Minibinder swaps against a Bacillus cereus group protein

Target, annotated as a group-specific protein (possibly one domain of it): MERNVNLAGVLYKLIADYEAIYGEMIFKFRKDNDEFIYTDIDPRLLKLIGLKREQFVNRTPQEIFSRKETADKLFTIYKEAWGGGKVLYCIIDPLKNVYLISLQEKVKNDEVEEVHGHCIIITAEDNVLDMTEKIISFDYSDFSIELLCYLLLDAACE

Starting minibinder, 88 residues: MEIKLYRKGEEVEEITPEELRKIVKEKVKGMNIFVFKLKKSKGKNYEAVEIYNDGKPVLSLAVLDNEFYLFDEIEDFTEEEIEENLGL

This is the structural model for those sequences.
Amino acid sequence: MERNVNLAGVLYKLIADYEAIYGEMIFKFRKDNDEFIYTDIDPRLLKLIGLKREQFVNRTPQEIFSRKETADKLFTIYKEAWGGGKVLYCIIDPLKNVYLISLQEKVKNDEVEEVHGHCIIITAEDNVLDMTEKIISFDYSDFSIELLCYLLLDAACE
Amino acid sequence: MEIKLYRKGEEVEEITPEELRKIVKEKVKGMNIFVFKLKKSKGKNYEAVEIYNDGKPVLSLAVLDNEFYLFDEIEDFTEEEIEENLGL
């Protein structure tokens, strides 16, 4: 029996299932003129990036990330999300941490008020393989596209 | 399971998931941020996840009718070429 496979659903399901186990880890930003300003962040995520809240909130990506290349990439990503695009992206710390992030716009009165970044951390030390197996809940051979998406993330995390 | 690998100007290859992993790893080597873009085709069972670096697509992993496809160096393909190769 063949089933329709949803590639988009696999990546979003990974985030949702991680959040069901560990709770949401969200950061938030709004647009102010031609800049994006962080308005909030989960304490666990703040601890992982090694900043105090006052070093993050009311700051732009350009003020937080010392590498201009990184800040410019984030600006482009945030601009797309603010424009109504569904954005799913990965930030890789080459040493330890990999972040999978889904940006979701929050609309009030037909205008984007804020964007929420739903973040999960994917590393070998955080039992990514164990969590993936629990999330999928059956034999990998039966869901080969889910295995391909996992392999894509695994390759990206190395 | 086998994935059909498309590279412009080359014969179609069939690759394993392990070979897919190696291609992805090499392609994203040295990147610190990349974007997944999700695409669907109207009226078809086509879905794709594209990896973008600096606003340029570098790979596409697609499913059409429960068959799996990888387009490497996808920026070398037009949308029409992708559709033609998939019979869309």

The site centred on a target strand, L88 to I92, which paired with strand 3 of the binder. Target helices carried K73, L74, I77 and E80 in one segment and F143 to L152 in another, and the N-terminal stretch supplied L7, A8 and L11. All structures and binding effects here were computed, and would need experiments to confirm them. Each mutant was compared with the template, the best design up to that point.

Mutant 1. Logged I33M, F34H and E47L. Predicted affinity for the target: worsened sharply. In strand 3, I33 had rested against target K73, L74 and I91, while F34 had paired with the backbone of target C90 and covered I92. In strand 4, E47 had hydrogen-bonded to the backbone of target L7, which a leucine side chain cannot do. The mutant had no reliable placement, and no single swap could be blamed.

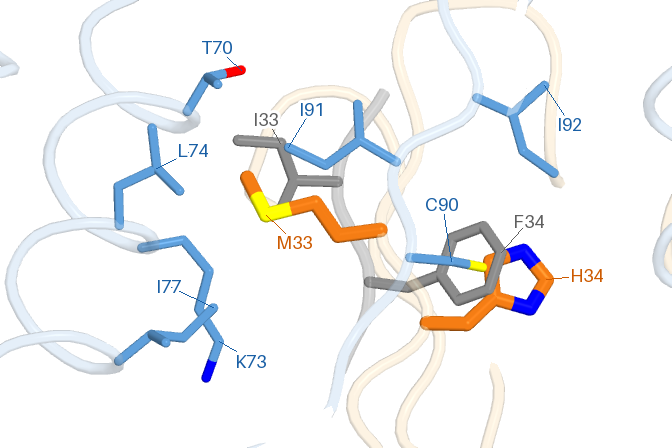
I33M and F34H near target K73, L74, C90 and I92, with old side chains gray, new ones orange and target residues blue. Throughout, dashed lines are the polar contacts of just the one model drawn; the text goes by what most predictions agree on, which may be fewer bonds.

Mutant 2. Against the target, P17F, F36A and N66E made for a worse binder in the prediction. F36, in strand 3, had sat among target L11, L88, Y89, C90, L100 and L152. P17 in helix 1 had only grazed target L151, and loop residue N66 had touched target E2. The binding geometry became uncertain. Alanine probably left the hydrophobic pocket underfilled, though the other swaps may have contributed.

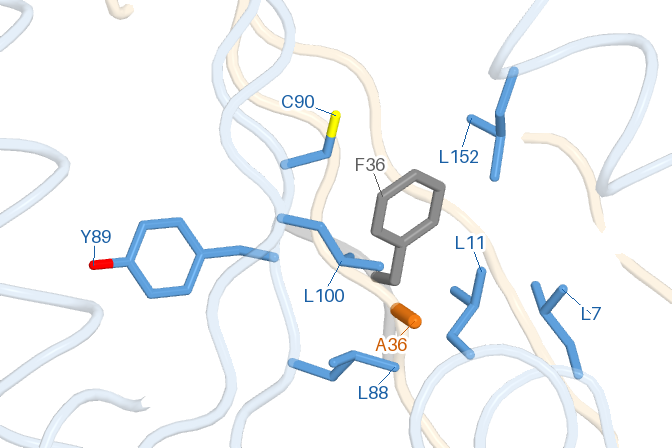
F36A among target L11, L88, C90 and L152.

Mutant 3. I33Y left the design a weaker predicted binder. Tyrosine kept target K73 and I91 but traded L74 for I77. Nearby, binder N32 lost its hydrogen bond to target T70 and binder F34 came off target I92, despite small gains farther away. The ring seemed to fit less well than compact isoleucine and to disturb its strand neighbours.

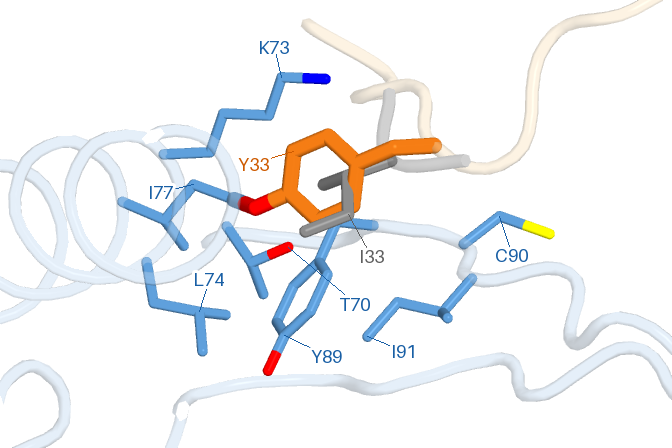
I33Y beside target K73, L74, I77 and I91.

Mutant 4. Logged V63T. Predicted affinity for the target: roughly maintained. This strand 5 side chain changed partners from target I145 to V5. Threonine has nearly the shape of valine, which may explain why the hydroxyl was tolerated. The template kept valine.

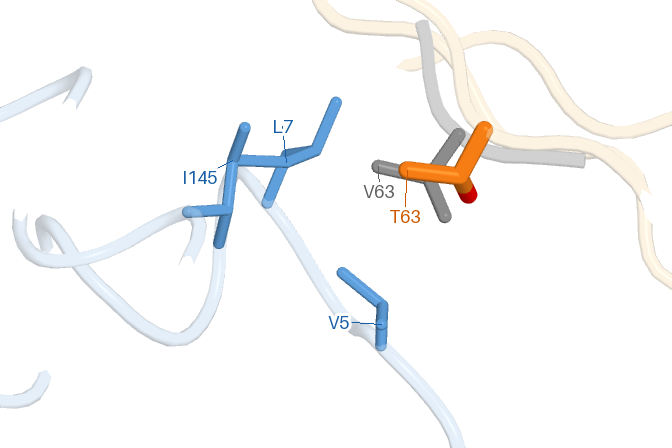
V63T with target V5, L7 and I145.

Mutant 5. Against the target, M1I, K25M and I51P made for a worse binder, as modelled. At the binder's N-terminus, I1 added target F143 to the existing S144 contact. In helix 1, M25 lay against target A155 and E158 but gave up the salt bridge to E158. In strand 4, P51 lost isoleucine's contact with target L152. Proline lacks a backbone NH and suits strands poorly, so it was a plausible but unisolated cause.

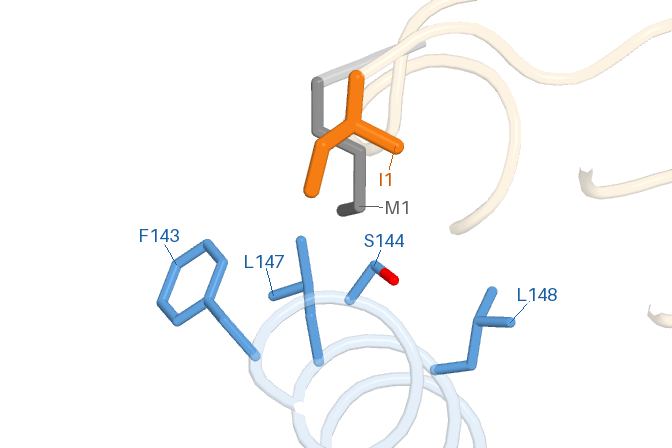
M1I near target F143 and S144.

Mutant 6. V24K, F36I and F68M left the design a stronger predicted binder. The pose shifted. In helix 1, V24 had contacted target L152 and A155, whereas K24 only brushed Y150 and L151. I36 kept the backbone bond to target L88 and lay against A8, L11 and L88. In strand 6, M68 moved from target S144, I145 and L148 to F143 and L147. Binder P17 gained target Y150 and binder M31 gained target I91, while N32 lost its bonds to target T70 and K73. The new seating may have supplied the gain, but credit could not be divided. All three swaps entered the template.

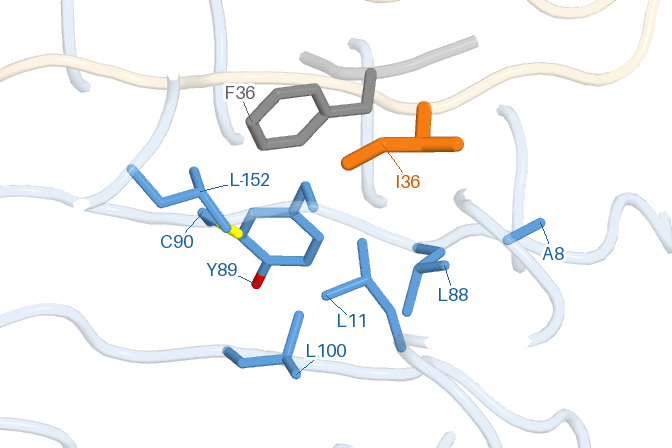
F36I among target A8, L11, L88 and L152.

Mutant 7. Logged Y46L. Predicted affinity for the target: much worsened. Y46, in strand 4, had made no consistent contact with the target, yet the mutant could not be placed with confidence. The contacts did not explain this, though the tyrosine may have supported the binder's own fold.

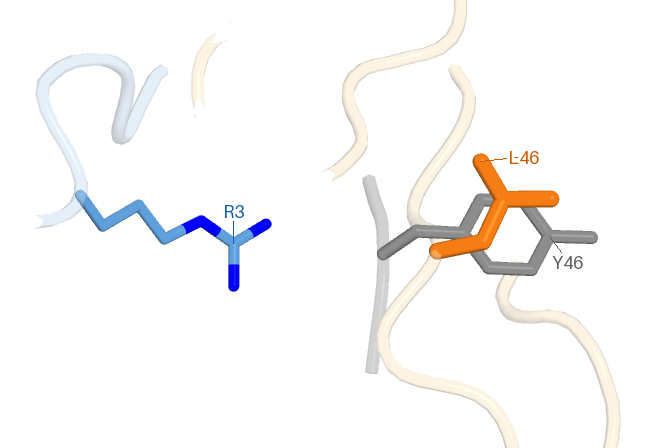
Y46L overlaid on the template's pose, with target R3.

Mutant 8. Against the target, E18W, Y52T and M68P made for a far worse predicted binder. E18 in helix 1 had barely reached target Y150. Y52 in strand 4 had both leaned on and hydrogen-bonded to target K73, and M68 had covered target F143 and L147. No dependable complex emerged. Threonine's short reach and proline's strain on strand 6 were both possible causes.

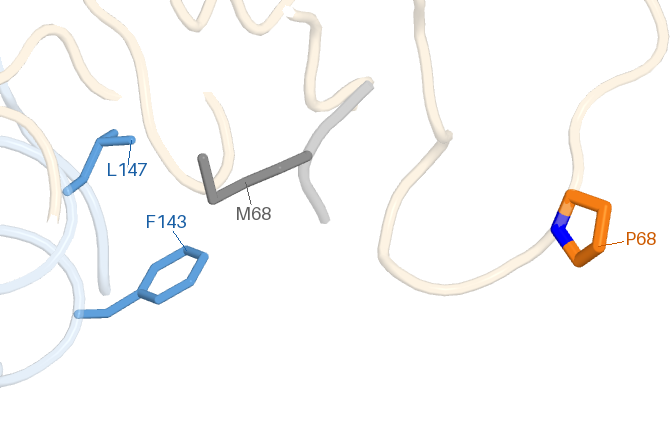
M68P overlaid on the template's pose, with target F143 and L147.

Mutant 9. N32G left the design a stronger binder by computation. At the start of strand 3, asparagine had by now been holding only a backbone hydrogen bond to target I92, and glycine kept it. The only other contact change was binder L61 leaving target L151, so contacts did not account for the gain. Removing an idle side chain may have eased the strand pairing. G32 entered the template.

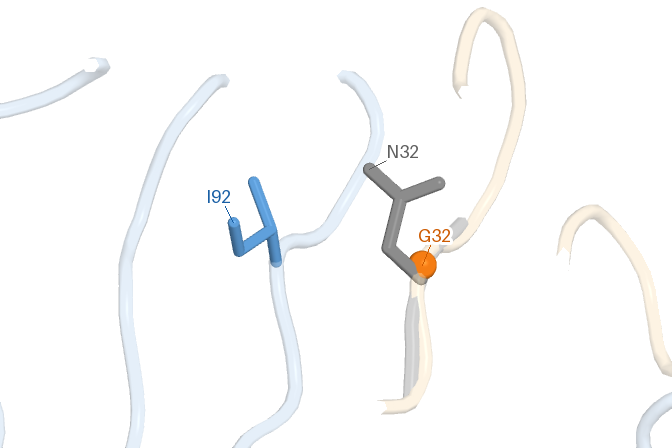
N32G beside target I92.

Mutant 10. Logged I36F. Predicted affinity for the target: improved. Isoleucine had touched target L11, L88 and Y89. The restored phenylalanine gave up Y89 but added L7, C90, L148 and L152, with the backbone bond to L88 intact. Fuller occupation of the pocket apparently outweighed a lost salt bridge between binder K56 and target E69. This suggested that mutant 6 had gained in spite of F36I. F36 returned to the template.

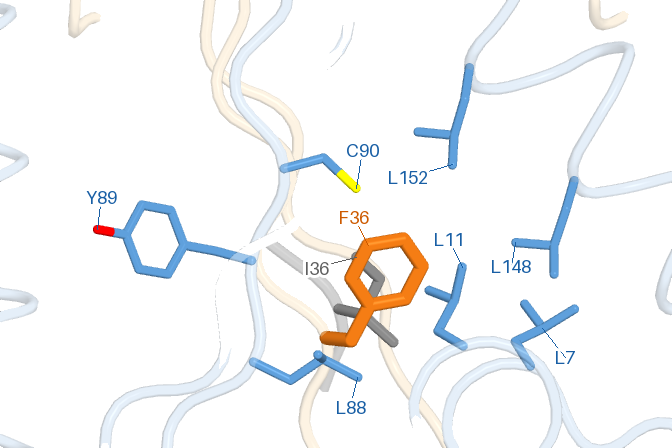
I36F among target L7, L11, L88, C90, L148 and L152.

Mutant 11. Against the target, N66Q made for a much worse binder in the model. From its loop, N66 had hydrogen-bonded to the backbone of target R3 and V5 and rested on N4. The mutant had no trustworthy pose. Glutamine offers the same amide one carbon farther out, so these bonds probably depended on exact reach.

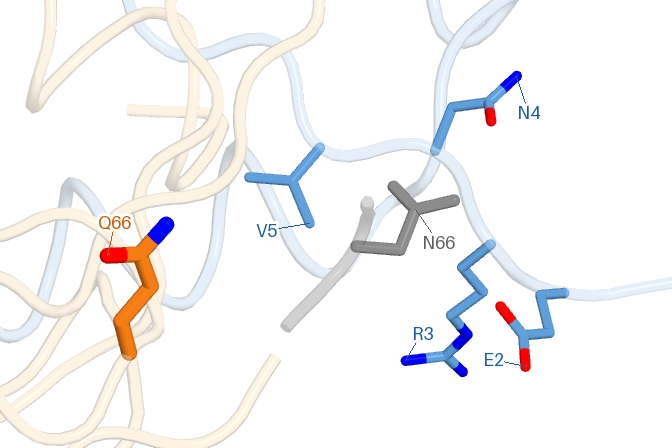
N66Q overlaid on the template's pose, with target R3, N4 and V5.

Mutant 12. K56L, L61M and V63A left the design a far weaker predicted binder. These strand 5 residues had contacted target E69, L147 and V5, respectively, and the mutant's placement was unresolved. The swaps removed a positive charge beside an acid, made a packing residue more flexible and shortened another. Their separate costs were unknown.

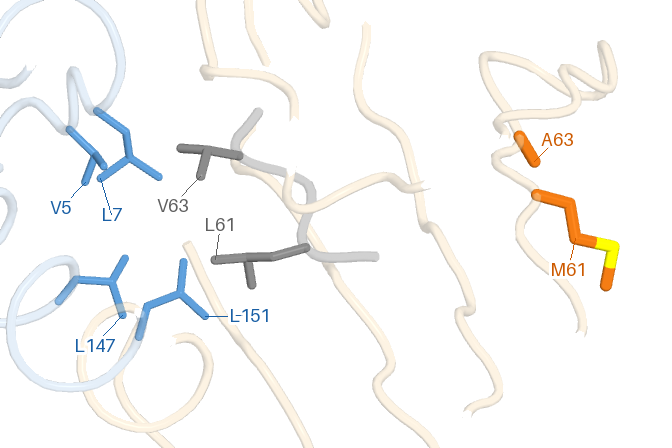
L61M and V63A overlaid on the template's pose, with target V5, L7, L147 and L151.

Mutant 13. Logged E50D. Predicted affinity for the target: worsened greatly. E50, in strand 4, had only skimmed target K73, too little to explain why the mutant found no reliable pose. Aspartate keeps the charge but is shorter and less suited to strands, which may have mattered.

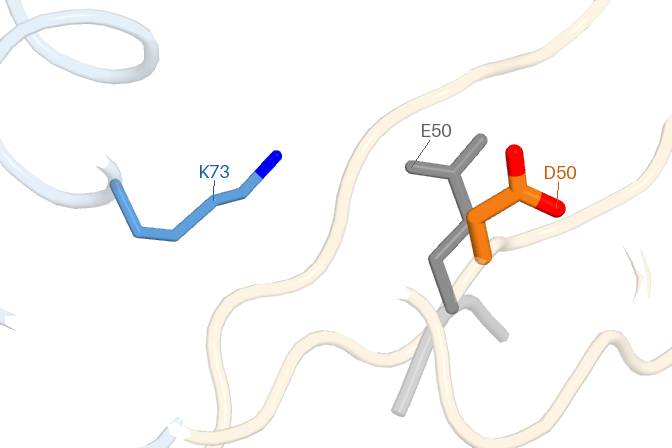
E50D overlaid on the template's pose, with target K73.

Mutant 14. Against the target, M1I, I33T and K37R made for a far worse computed binder. I1 kept target F143 and added E146, and R37 preserved strand 3's salt bridge to target E80. T33, however, lost isoleucine's packing against target K73 and L74 and only grazed I77 and the target strand. Binder F36 also lost target L148. The smaller, polar residue at 33 was the likeliest cause, though it was not tested alone.

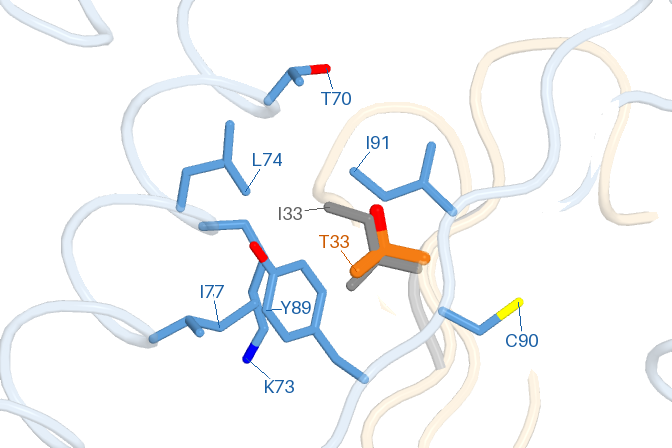
I33T near target K73, L74, I77 and I91.

Mutant 15. V35I left the design an about equally good binder in the prediction. Both side chains reached from strand 3 to target I77, although binder F36 lost target L152 in the mutant. The extra carbon seemed to fit without adding anything useful, and valine stayed.

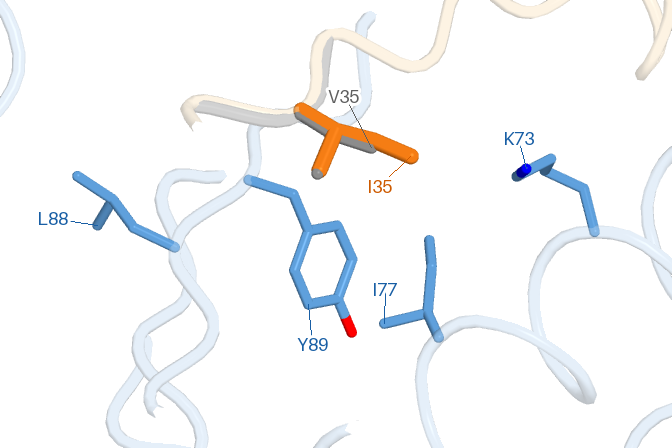
V35I beside target I77 and Y89.

Mutant 16. Logged I3V, K24Y and I33L. Predicted affinity for the target: much worsened. In strand 1, V3 lost a faint contact with target L147. K24 had by now lain on target L151 and formed a salt bridge with D154, whereas Y24 sat against L152, A155 and A156. L33 kept target K73 and L74 and added I77 and I91. The pose shifted, and helix 1 lost contacts from P17, E18 and L20 to target Y150 and L151. Gains along the binder's strands apparently did not compensate, but no swap was isolated.

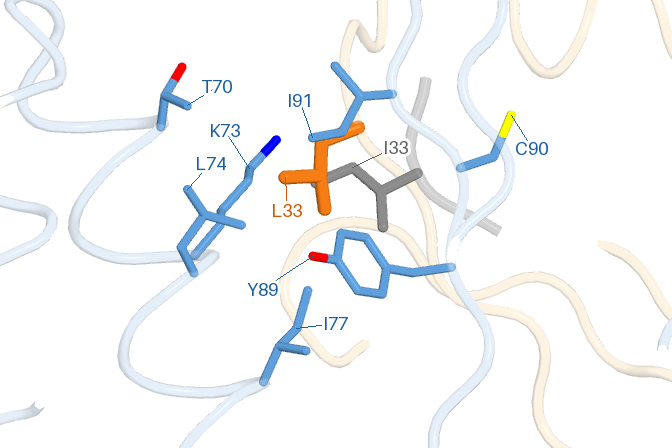
I33L with target K73, L74, I77 and I91.

Mutant 17. Against the target, G32I made for a far worse predicted binder. Isoleucine kept the backbone bond to target I92 and added side-chain packing there, while binder K25 lost target D154 and binder F36 lost target L152. Since glycine had also beaten asparagine, this position seemed to favor minimal bulk or backbone freedom over added contact.

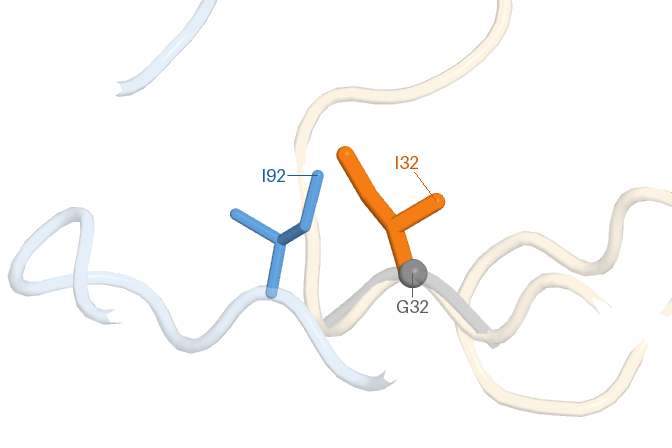
G32I beside target I92.

Mutant 18. D54Q left the design a much weaker binder, as computed. Loop residue D54 had lain against target R67 and formed a salt bridge with it. With neutral, longer glutamine the pose became uncertain, consistent with that charge pair helping to locate the binder.

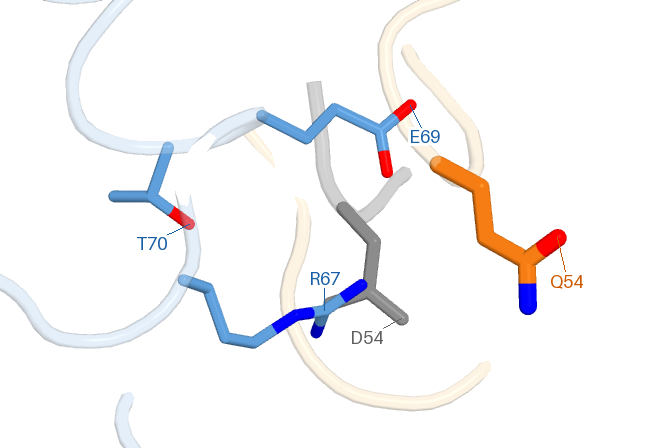
D54Q overlaid on the template's pose, with target R67, E69 and T70.

The best design was mutant 10, which differed from the start by V24K, N32G and F68M. It was predicted to bind far better than the starting design, with a confidently modelled interface.

Final sequence: MEIKLYRKGEEVEEITPEELRKIKKEKVKGMGIFVFKLKKSKGKNYEAVEIYNDGKPVLSLAVLDNEMYLFDEIEDFTEEEIEENLGL

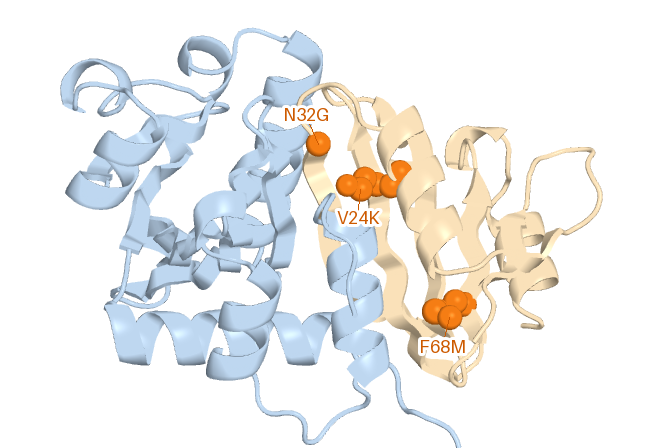
The whole final complex, with the target pale blue, the binder pale orange and side chains that differ from the start as orange spheres.

The predictions favored a binder whose positions 32, 34 and 36 paired with the backbone of target I92, C90 and L88. Along that strand they preferred glycine at 32, isoleucine over tyrosine at 33 against target K73 and L74, and a small branched hydrophobe at 35 against target I77. At 36 they favored phenylalanine, filling the pocket lined by target L7, L11, L88, C90, L148 and L152.

Around this core, single swaps supported a short amide at binder 66 for the target's N-terminal backbone and an acid at binder 54 for target R67. The best model also set binder K24 against target D154, K37 against E80, Y52 against K73, M68 against F143 and L147, and helix 1 along Y150 and L151, although these pairings were not tested individually.

The predictions disfavored bulk at binder 32, a smaller residue at 36 and a longer amide at 66. Strand prolines appeared only in mutants that fared worse, always alongside other swaps. Binder Y46 and E50 were best left alone despite little target contact, since even modest swaps there carried a large predicted cost.